# Side chains at the interface of a minibinder and an Hsp20 protein

Our target was an Hsp20/alpha crystallin family protein from Natrialbaceae.

Target sequence: MEDERNTNQSDDASRDTETFSVEVTDQRDDILVGAELPGFDKQHIDVSVSENSVTIEAERGSDAVARTVDLPDPVVPKRVDASYDDGILWVTLGKQT

Starting minibinder: MTVEAEAVKDGDRYNVTFTIKDGDEEYTVERRMRLLPEGGYYVFLDFDFEAAEAKNEAIKKLLQ

Co-folded model of the target and the binder:
Amino acid sequence: MEDERNTNQSDDASRDTETFSVEVTDQRDDILVGAELPGFDKQHIDVSVSENSVTIEAERGSDAVARTVDLPDPVVPKRVDASYDDGILWVTLGKQT
Amino acid sequence: MTVEAEAVKDGDRYNVTFTIKDGDEEYTVERRMRLLPEGGYYVFLDFDFEAAEAKNEAIKKLLQ
């Protein structure tokens, strides 16, 4: 019996529709989410916030991308600030106190 | 200002029409977007804070 292949879990369940990189930075009072979305118009980028997740969607012509990101701590959804510069979407979320 | 919203499902998204009344002006804005069943706060990068809050209130009523 040879060694079982160390093939980590198969990723087919992670056949994600995400086509863009997302980075989450957990800070003391805020959570910062950065998403690389080059080549989009900001009027075609949608961000929606819940207490425990943020959903980022963007459209470009007939192409559409979407990703829901789980947050490490709960936030107050309306305490959100977002900007889109140089193809990067920055979302700052205020944590619940 | 006041905002009302109507939505027509289009696949897994909605075509949302916001009717905006701002003083004596009335106009519409259409946006194709997903509406989350658990609710939430929607961020509109192309609108100021006051308009974004009014749109969120309209969506909240629409989902009730």

Every structure and binding change here was predicted by computation, and none was measured.

## The binder's third strand and the loop beyond it

Round 1 made the binder swaps p.Arg31Glu and p.Asp46Trp, and predicted binding was greatly reduced. On the binder's third strand, Arg31 had formed a salt bridge with target Asp46 and hydrogen bonds to the backbone of target Gln43 and Ile45. The binder's own Asp46, in the loop, had rested against target Gln43. Glutamate may have been repelled by the target's aspartate, or tryptophan may have been too bulky, but the variant could not be placed reliably.

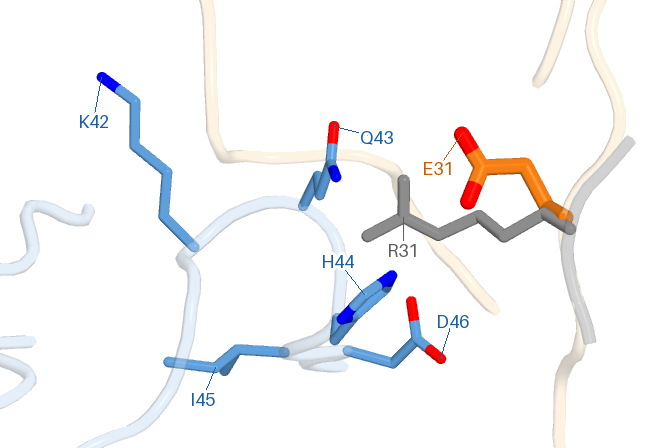
The p.Arg31Glu swap overlaid on the earlier pose near target Gln43, Ile45 and Asp46, with the old side chain gray, the new one orange and target residues blue. Dashes in these pictures mark polar contacts in a single prediction; a bond that most other predictions lack is treated as absent in the text.

In round 2, p.Arg31Gly with p.Tyr42Phe was computed to be unfavorable. Glycine removed the side chain that had reached target Asp46, while phenylalanine took the hydroxyl off a loop residue lying against target Ser48. The pose was again uncertain, so we could not tell which mattered.

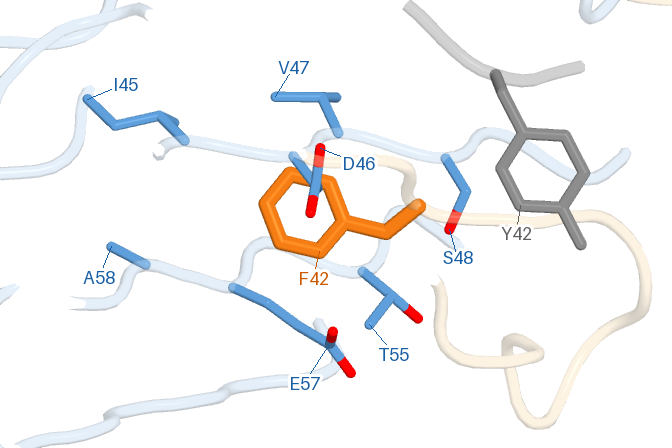
The p.Tyr42Phe swap overlaid on the earlier pose, near target Val47, Ser48 and Glu57.

Round 3 paired p.Arg34Asn with p.Tyr41Asp, for a large predicted loss. Binder Arg34 had made a salt bridge with target Glu57. Binder Tyr41 had bonded backbone to backbone with target Val49 and nestled against Pro77, Lys78 and Val80. No dependable pose emerged, but giving up both a charge pair and a broad ring was a plausible cause.

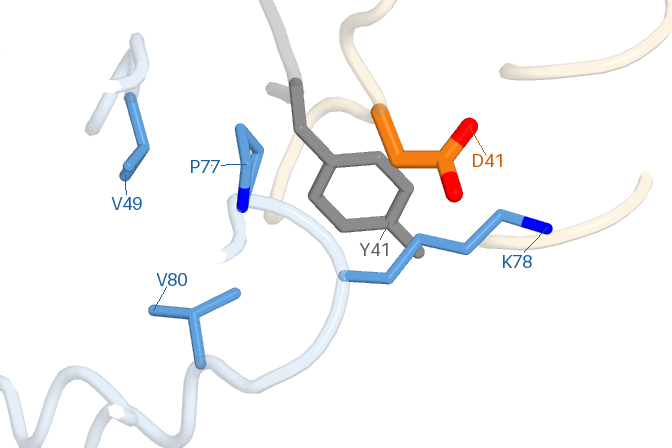
The p.Tyr41Asp swap beside target Val49, Pro77, Lys78 and Val80.

With p.Gly39Ala and p.Leu45Phe in round 4, predicted binding was essentially unchanged. Binder Ala39 only grazed the target, and Phe45 covered the same patch as leucine: target Lys42, Ile45, Ala82, Ser83 and Leu89. That patch apparently had room for a ring. Binder Gly40 gained a backbone bond to target Val49, while binder Leu36 and Asp46 lost their packing. The starting sequence remained the working design.

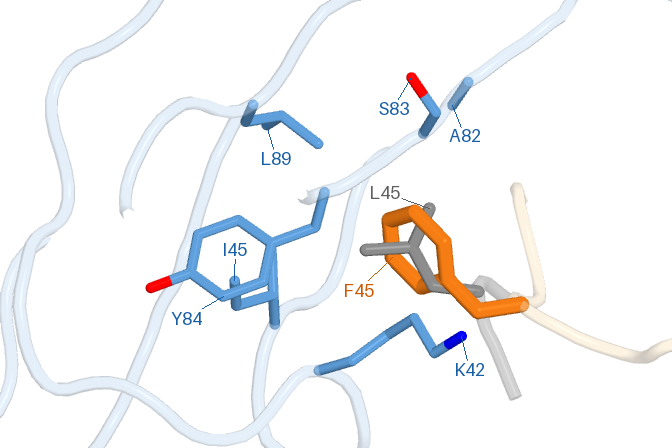
The p.Leu45Phe swap among target Lys42, Ile45, Ala82 and Leu89.

## Along the target strand from Ile45 to Val49

Round 5 brought p.Leu36Tyr and p.Gly40Arg, and predicted binding was improved. Binder Leu36 had leaned on target Ser48, whereas tyrosine hydrogen-bonded to target Glu57. Binder Gly40 had hardly met the target, but arginine hydrogen-bonded to its Ser48 and Thr55 and lay along Ser48, Val49 and Ser50. Long hydrogen-bonding side chains seemed to suit this polar surface, although neither swap was tested alone. Both entered the working design.

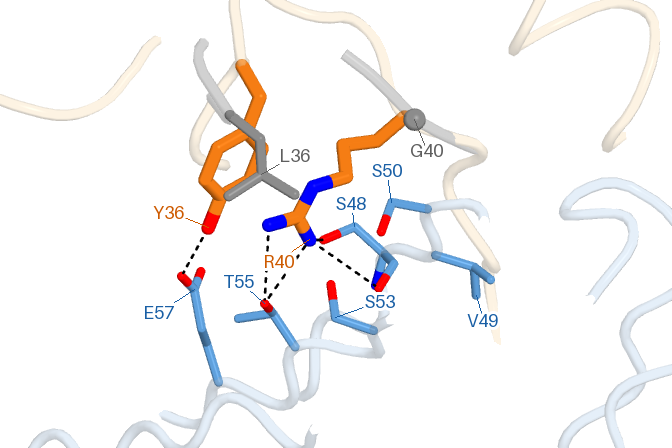
The p.Gly40Arg and p.Leu36Tyr swaps with target Ser48, Thr55 and Glu57.

For round 6, p.Tyr42Gln and p.Val43Thr, the predicted effect was strongly negative. The contacts did not explain it. Binder Gln42 still met target Ser48, and Thr43 kept valine's backbone bond to target Val47 and its packing against Val47 and Val80. Perhaps a hydroxyl was costly to bury between those valines, or the lost ring mattered.

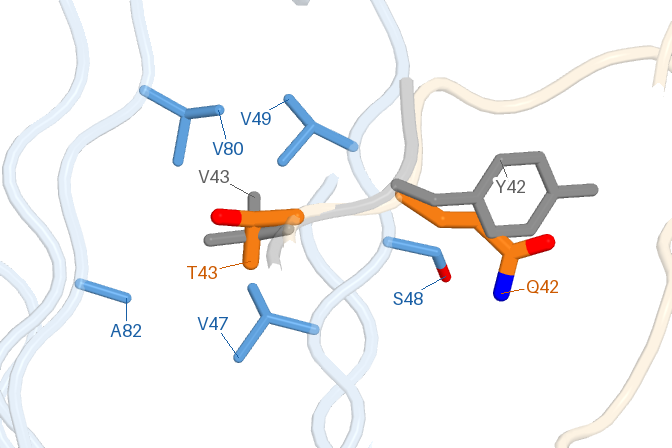
The p.Val43Thr and p.Tyr42Gln swaps with target Val47, Ser48 and Val80.

In round 7, p.Arg40Ser and p.Leu45Ile were together predicted to be harmful. Binder Ser40 bonded to the backbone of target Val49 but gave up arginine's bonds to Ser48 and Thr55. Isoleucine touched the same target residues as leucine, while binder Asp46 lost its packing against target Gln43. Either serine's short reach or isoleucine's branching could have been responsible.

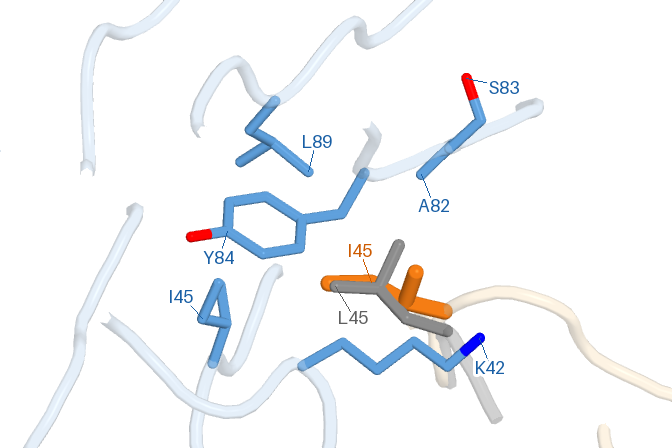
The p.Leu45Ile swap among target Lys42, Ile45, Ala82 and Leu89.

Round 8 combined p.Leu45Tyr with p.Lys55Met, for a large predicted gain. Binder Tyr45 packed more narrowly than leucine, against target Lys42 and Ala82, but added a hydrogen bond to the backbone of target Ile45. A ring with a polar tip may suit a site offering both greasy surface and an available backbone group. Binder position 55, in the helix, made no lasting target contact before or after, though its contribution was not separated out.

Elsewhere, binder Asp46 traded packing for a hydrogen bond with target Gln43, and binder Glu53 gained a salt bridge to target Lys78. Binder Arg31 lost its bonds to target Gln43 and Asp46. Both swaps joined the working design.

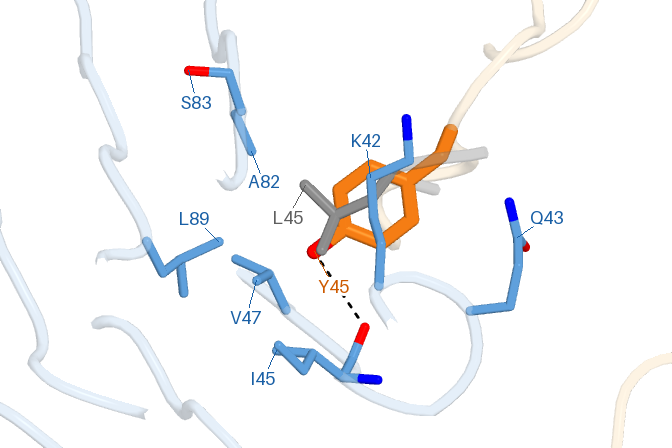
The p.Leu45Tyr swap among target Lys42, Gln43, Ile45 and Ala82.

## Around target Pro77, Val80 and Ala82

Round 9 tried p.Tyr36Ser with p.Tyr41Thr, which was computed to be highly unfavorable. Binder Ser36 no longer reached target Glu57. Binder Thr41 kept the backbone bond to target Val49 and the contact with Pro77, but let go of Lys78 and Val80. Both replacements appeared too short to do a tyrosine's job.

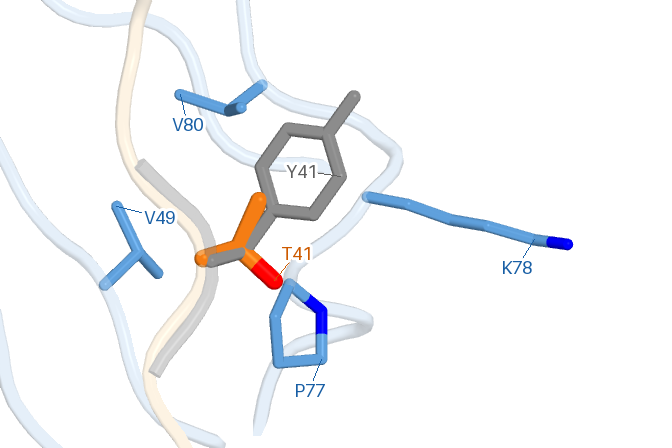
The p.Tyr41Thr swap beside target Val49, Pro77, Lys78 and Val80.

In round 10, p.Tyr41Thr returned alongside p.Arg31Ser, and predicted binding was sharply reduced. Threonine again missed target Lys78 and Val80. Binder Arg31 had only brushed target Gln43 in the working design, so serine had little contact to lose. That pointed toward the missing ring, without isolating it.

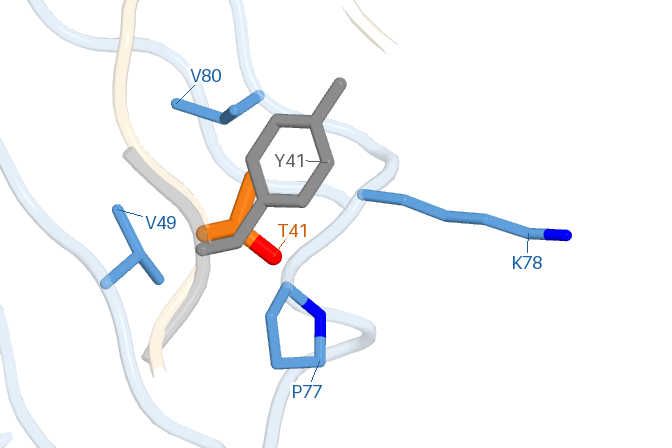
The p.Tyr41Thr swap, with target Val49, Pro77, Lys78 and Val80 drawn.

The round 11 swaps, p.Tyr41Gln and p.Glu53Trp, were predicted to be very harmful. Binder Gln41 held the backbone bond and reached target Pro77 and Lys78, but not Val80. Binder Trp53 lay against target Lys78 in place of the salt bridge, and binder Lys60 came close to that same positive charge. Poorer packing and poorer charge matching may both have contributed.

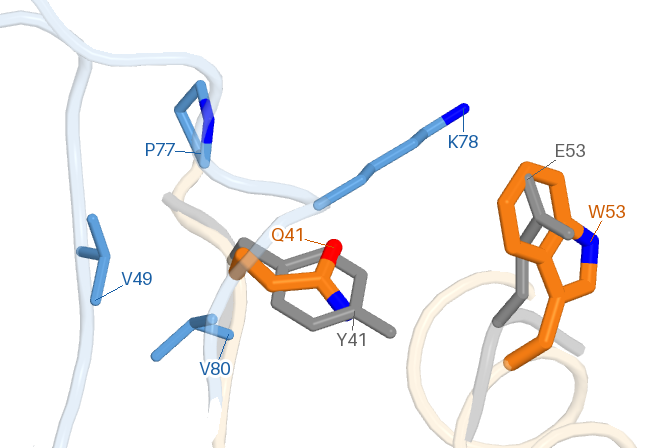
The p.Tyr41Gln and p.Glu53Trp swaps near target Pro77, Lys78 and Val80.

Round 12, p.Arg40Thr with p.Val43Lys, had a strongly negative predicted effect. Binder Thr40 lost the bonds to target Ser48 and Thr55. Binder Lys43 stayed paired with target Val47 but lost Val80, and binder Tyr45 lost its hydrogen bond. As in round 6, a more polar residue faced the target's valines, probably a poor match.

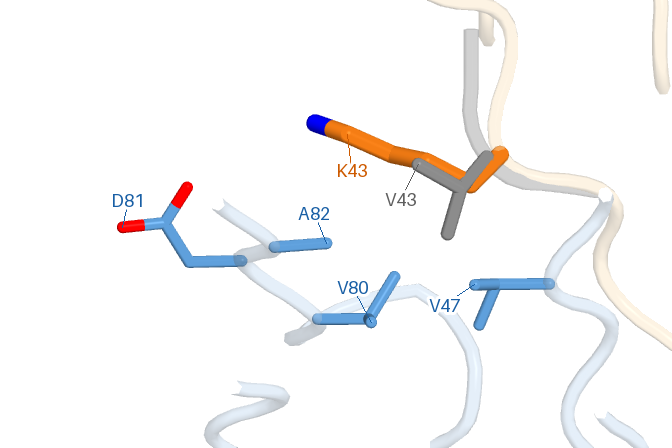
The p.Val43Lys swap beside target Val47, Val80 and Ala82.

Next, p.Arg34Ile and p.Tyr45Lys gave a predicted loss in round 13. Binder Ile34 touched target Glu57 but could not replace the salt bridge. Binder Lys45 still bonded to the backbone of target Ile45, yet lacked the ring's packing against Lys42 and Ala82. Keeping that hydrogen bond did not protect this pair.

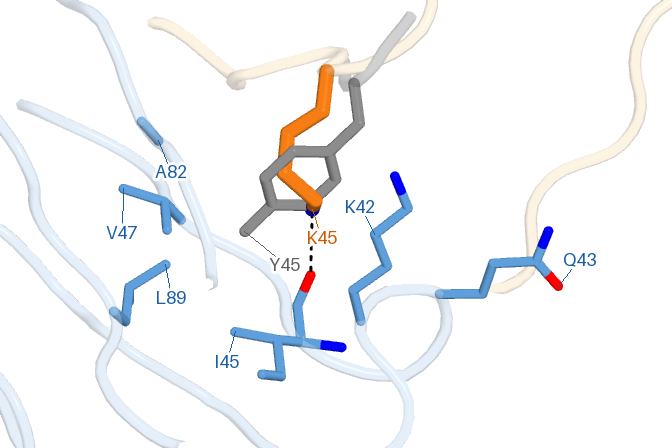
The p.Tyr45Lys swap among target Lys42, Ile45 and Ala82.

## The target's Ser48 surface and Lys78 loop

Round 14 introduced p.Tyr36Asn and p.Tyr42Met, and predicted binding was reduced. Binder Asn36 lost the hydrogen bond to target Glu57, presumably for lack of reach, while Met42 stayed against target Ser48. Binder Arg31 regained its salt bridge and Arg40 found new bonds to the target backbone, but these evidently did not compensate.

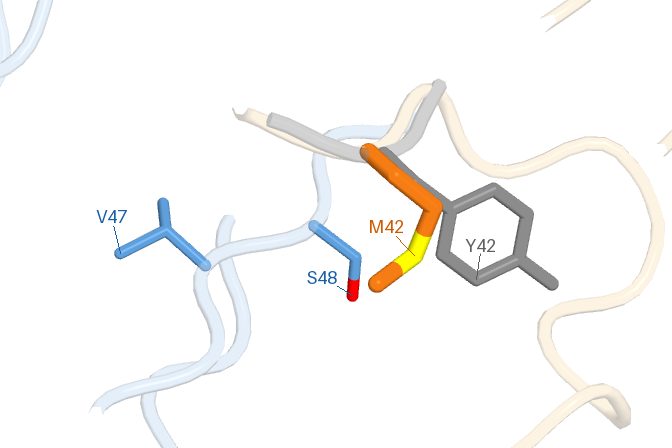
The p.Tyr42Met swap beside target Val47 and Ser48.

In round 15, p.Arg40Trp with p.Glu53Lys was computed to be unfavorable. Binder Trp40 spread over target Ser48, Val49, Ser50 and Thr55 without arginine's hydrogen bonds. On the binder's helix, Lys53 lost the salt bridge to target Lys78. Broader packing apparently did not repay the missing polar interactions.

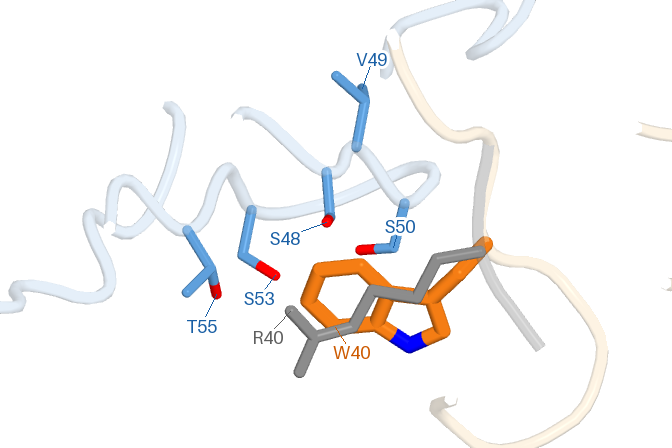
The p.Arg40Trp swap with target Ser48, Val49, Ser50 and Thr55.

Round 16 put p.Arg40His together with p.Glu53Lys, and the predicted effect was negative. Binder His40 kept a hydrogen bond to target Ser48 but not to Thr55. This time binder Lys53 sat near target Lys78, suggesting that an attraction had become a repulsion. Because both rounds shared this charge reversal, neither showed the cost of replacing arginine alone.

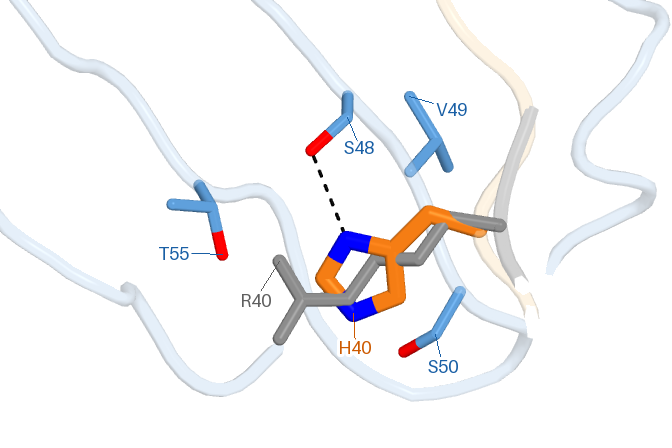
The p.Arg40His swap with target Ser48, Val49 and Thr55.

With p.Phe49Leu and p.Glu53Pro, round 17 produced a large predicted loss. Both binder helix positions had engaged target Lys78, phenylalanine by packing and glutamate by charge, and neither replacement held on. Proline, which lacks a backbone amide hydrogen, may also have disturbed the helix.

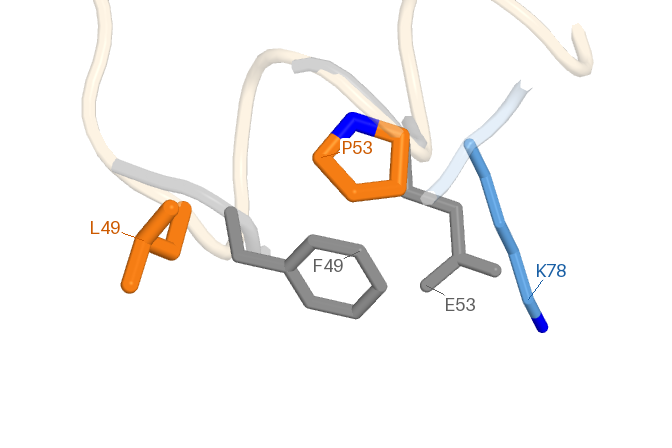
The p.Glu53Pro and p.Phe49Leu swaps near target Lys78.

In round 18, p.Arg40Gln and p.Tyr42Leu were predicted to be severely harmful. Binder Gln40 still lay against target Val49 but lost the bonds to Ser48 and Thr55. Binder Leu42 only skimmed target Val47 and Ser48. Together they seemed to loosen the hold around target Ser48, even though binder Tyr36 now touched it.

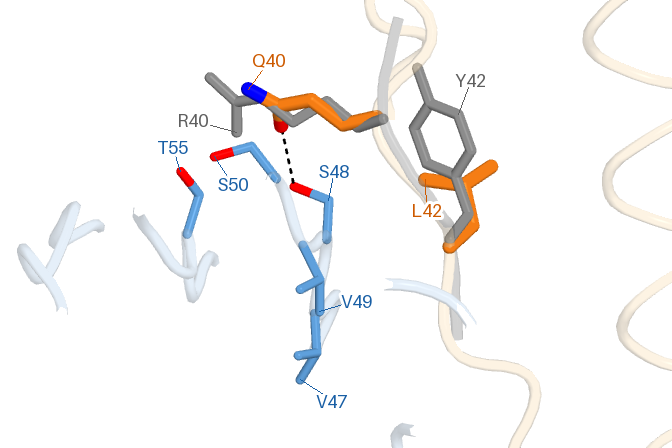
The p.Arg40Gln and p.Tyr42Leu swaps with target Val47, Ser48, Val49 and Thr55.

## The whole interface

The best design overall was the working design from round 8, carrying p.Leu36Tyr, p.Gly40Arg, p.Leu45Tyr and p.Lys55Met. Its predicted binding was greatly improved over the start, and its interface was modelled with confidence.

Final sequence: MTVEAEAVKDGDRYNVTFTIKDGDEEYTVERRMRLYPEGRYYVFYDFDFEAAEAMNEAIKKLLQ

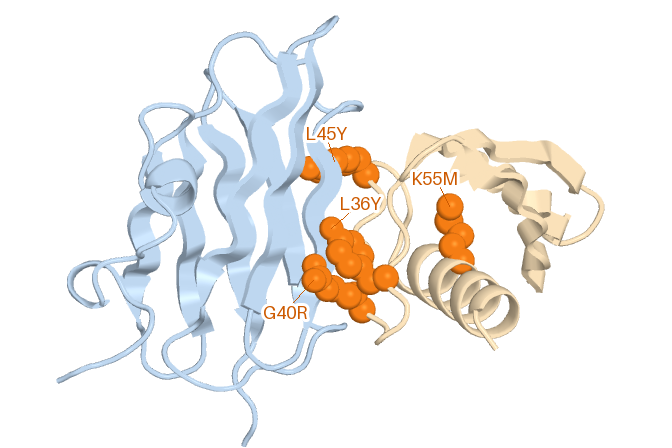
The final complex, with the target pale blue, the binder pale orange and side chains that differ from the start as orange spheres.

So what did this target want from a binder? The predictions favored a loop running along the target strand, with binder positions 41 and 43 paired backbone to backbone with target Val49 and Val47. Those bonds survived in several heavily penalized variants, so the side chains appeared to matter too, although paired swaps left each preference an inference.

For packing, the predictions favored tyrosine at binder 41 against target Pro77, Lys78 and Val80, and a nonpolar valine at 43 against target Val47 and Val80. At binder 45 they favored tyrosine, which could both pack and bond to the target backbone.

On the polar surface, they favored reach and hydrogen bonding: binder Arg40 to target Ser48 and Thr55, with Tyr42 packed alongside, and binder Arg34 and Tyr36 to target Glu57. Binder Arg13, never varied, paired with target Glu57 and Glu59. From the helix, aromatic Phe49 and acidic Glu53 met target Lys78.

The predictions went against designs that removed the ring at binder 41 or 42, put a polar or charged residue at 43, shortened 36 or 40, or gave up the negative charge at 53.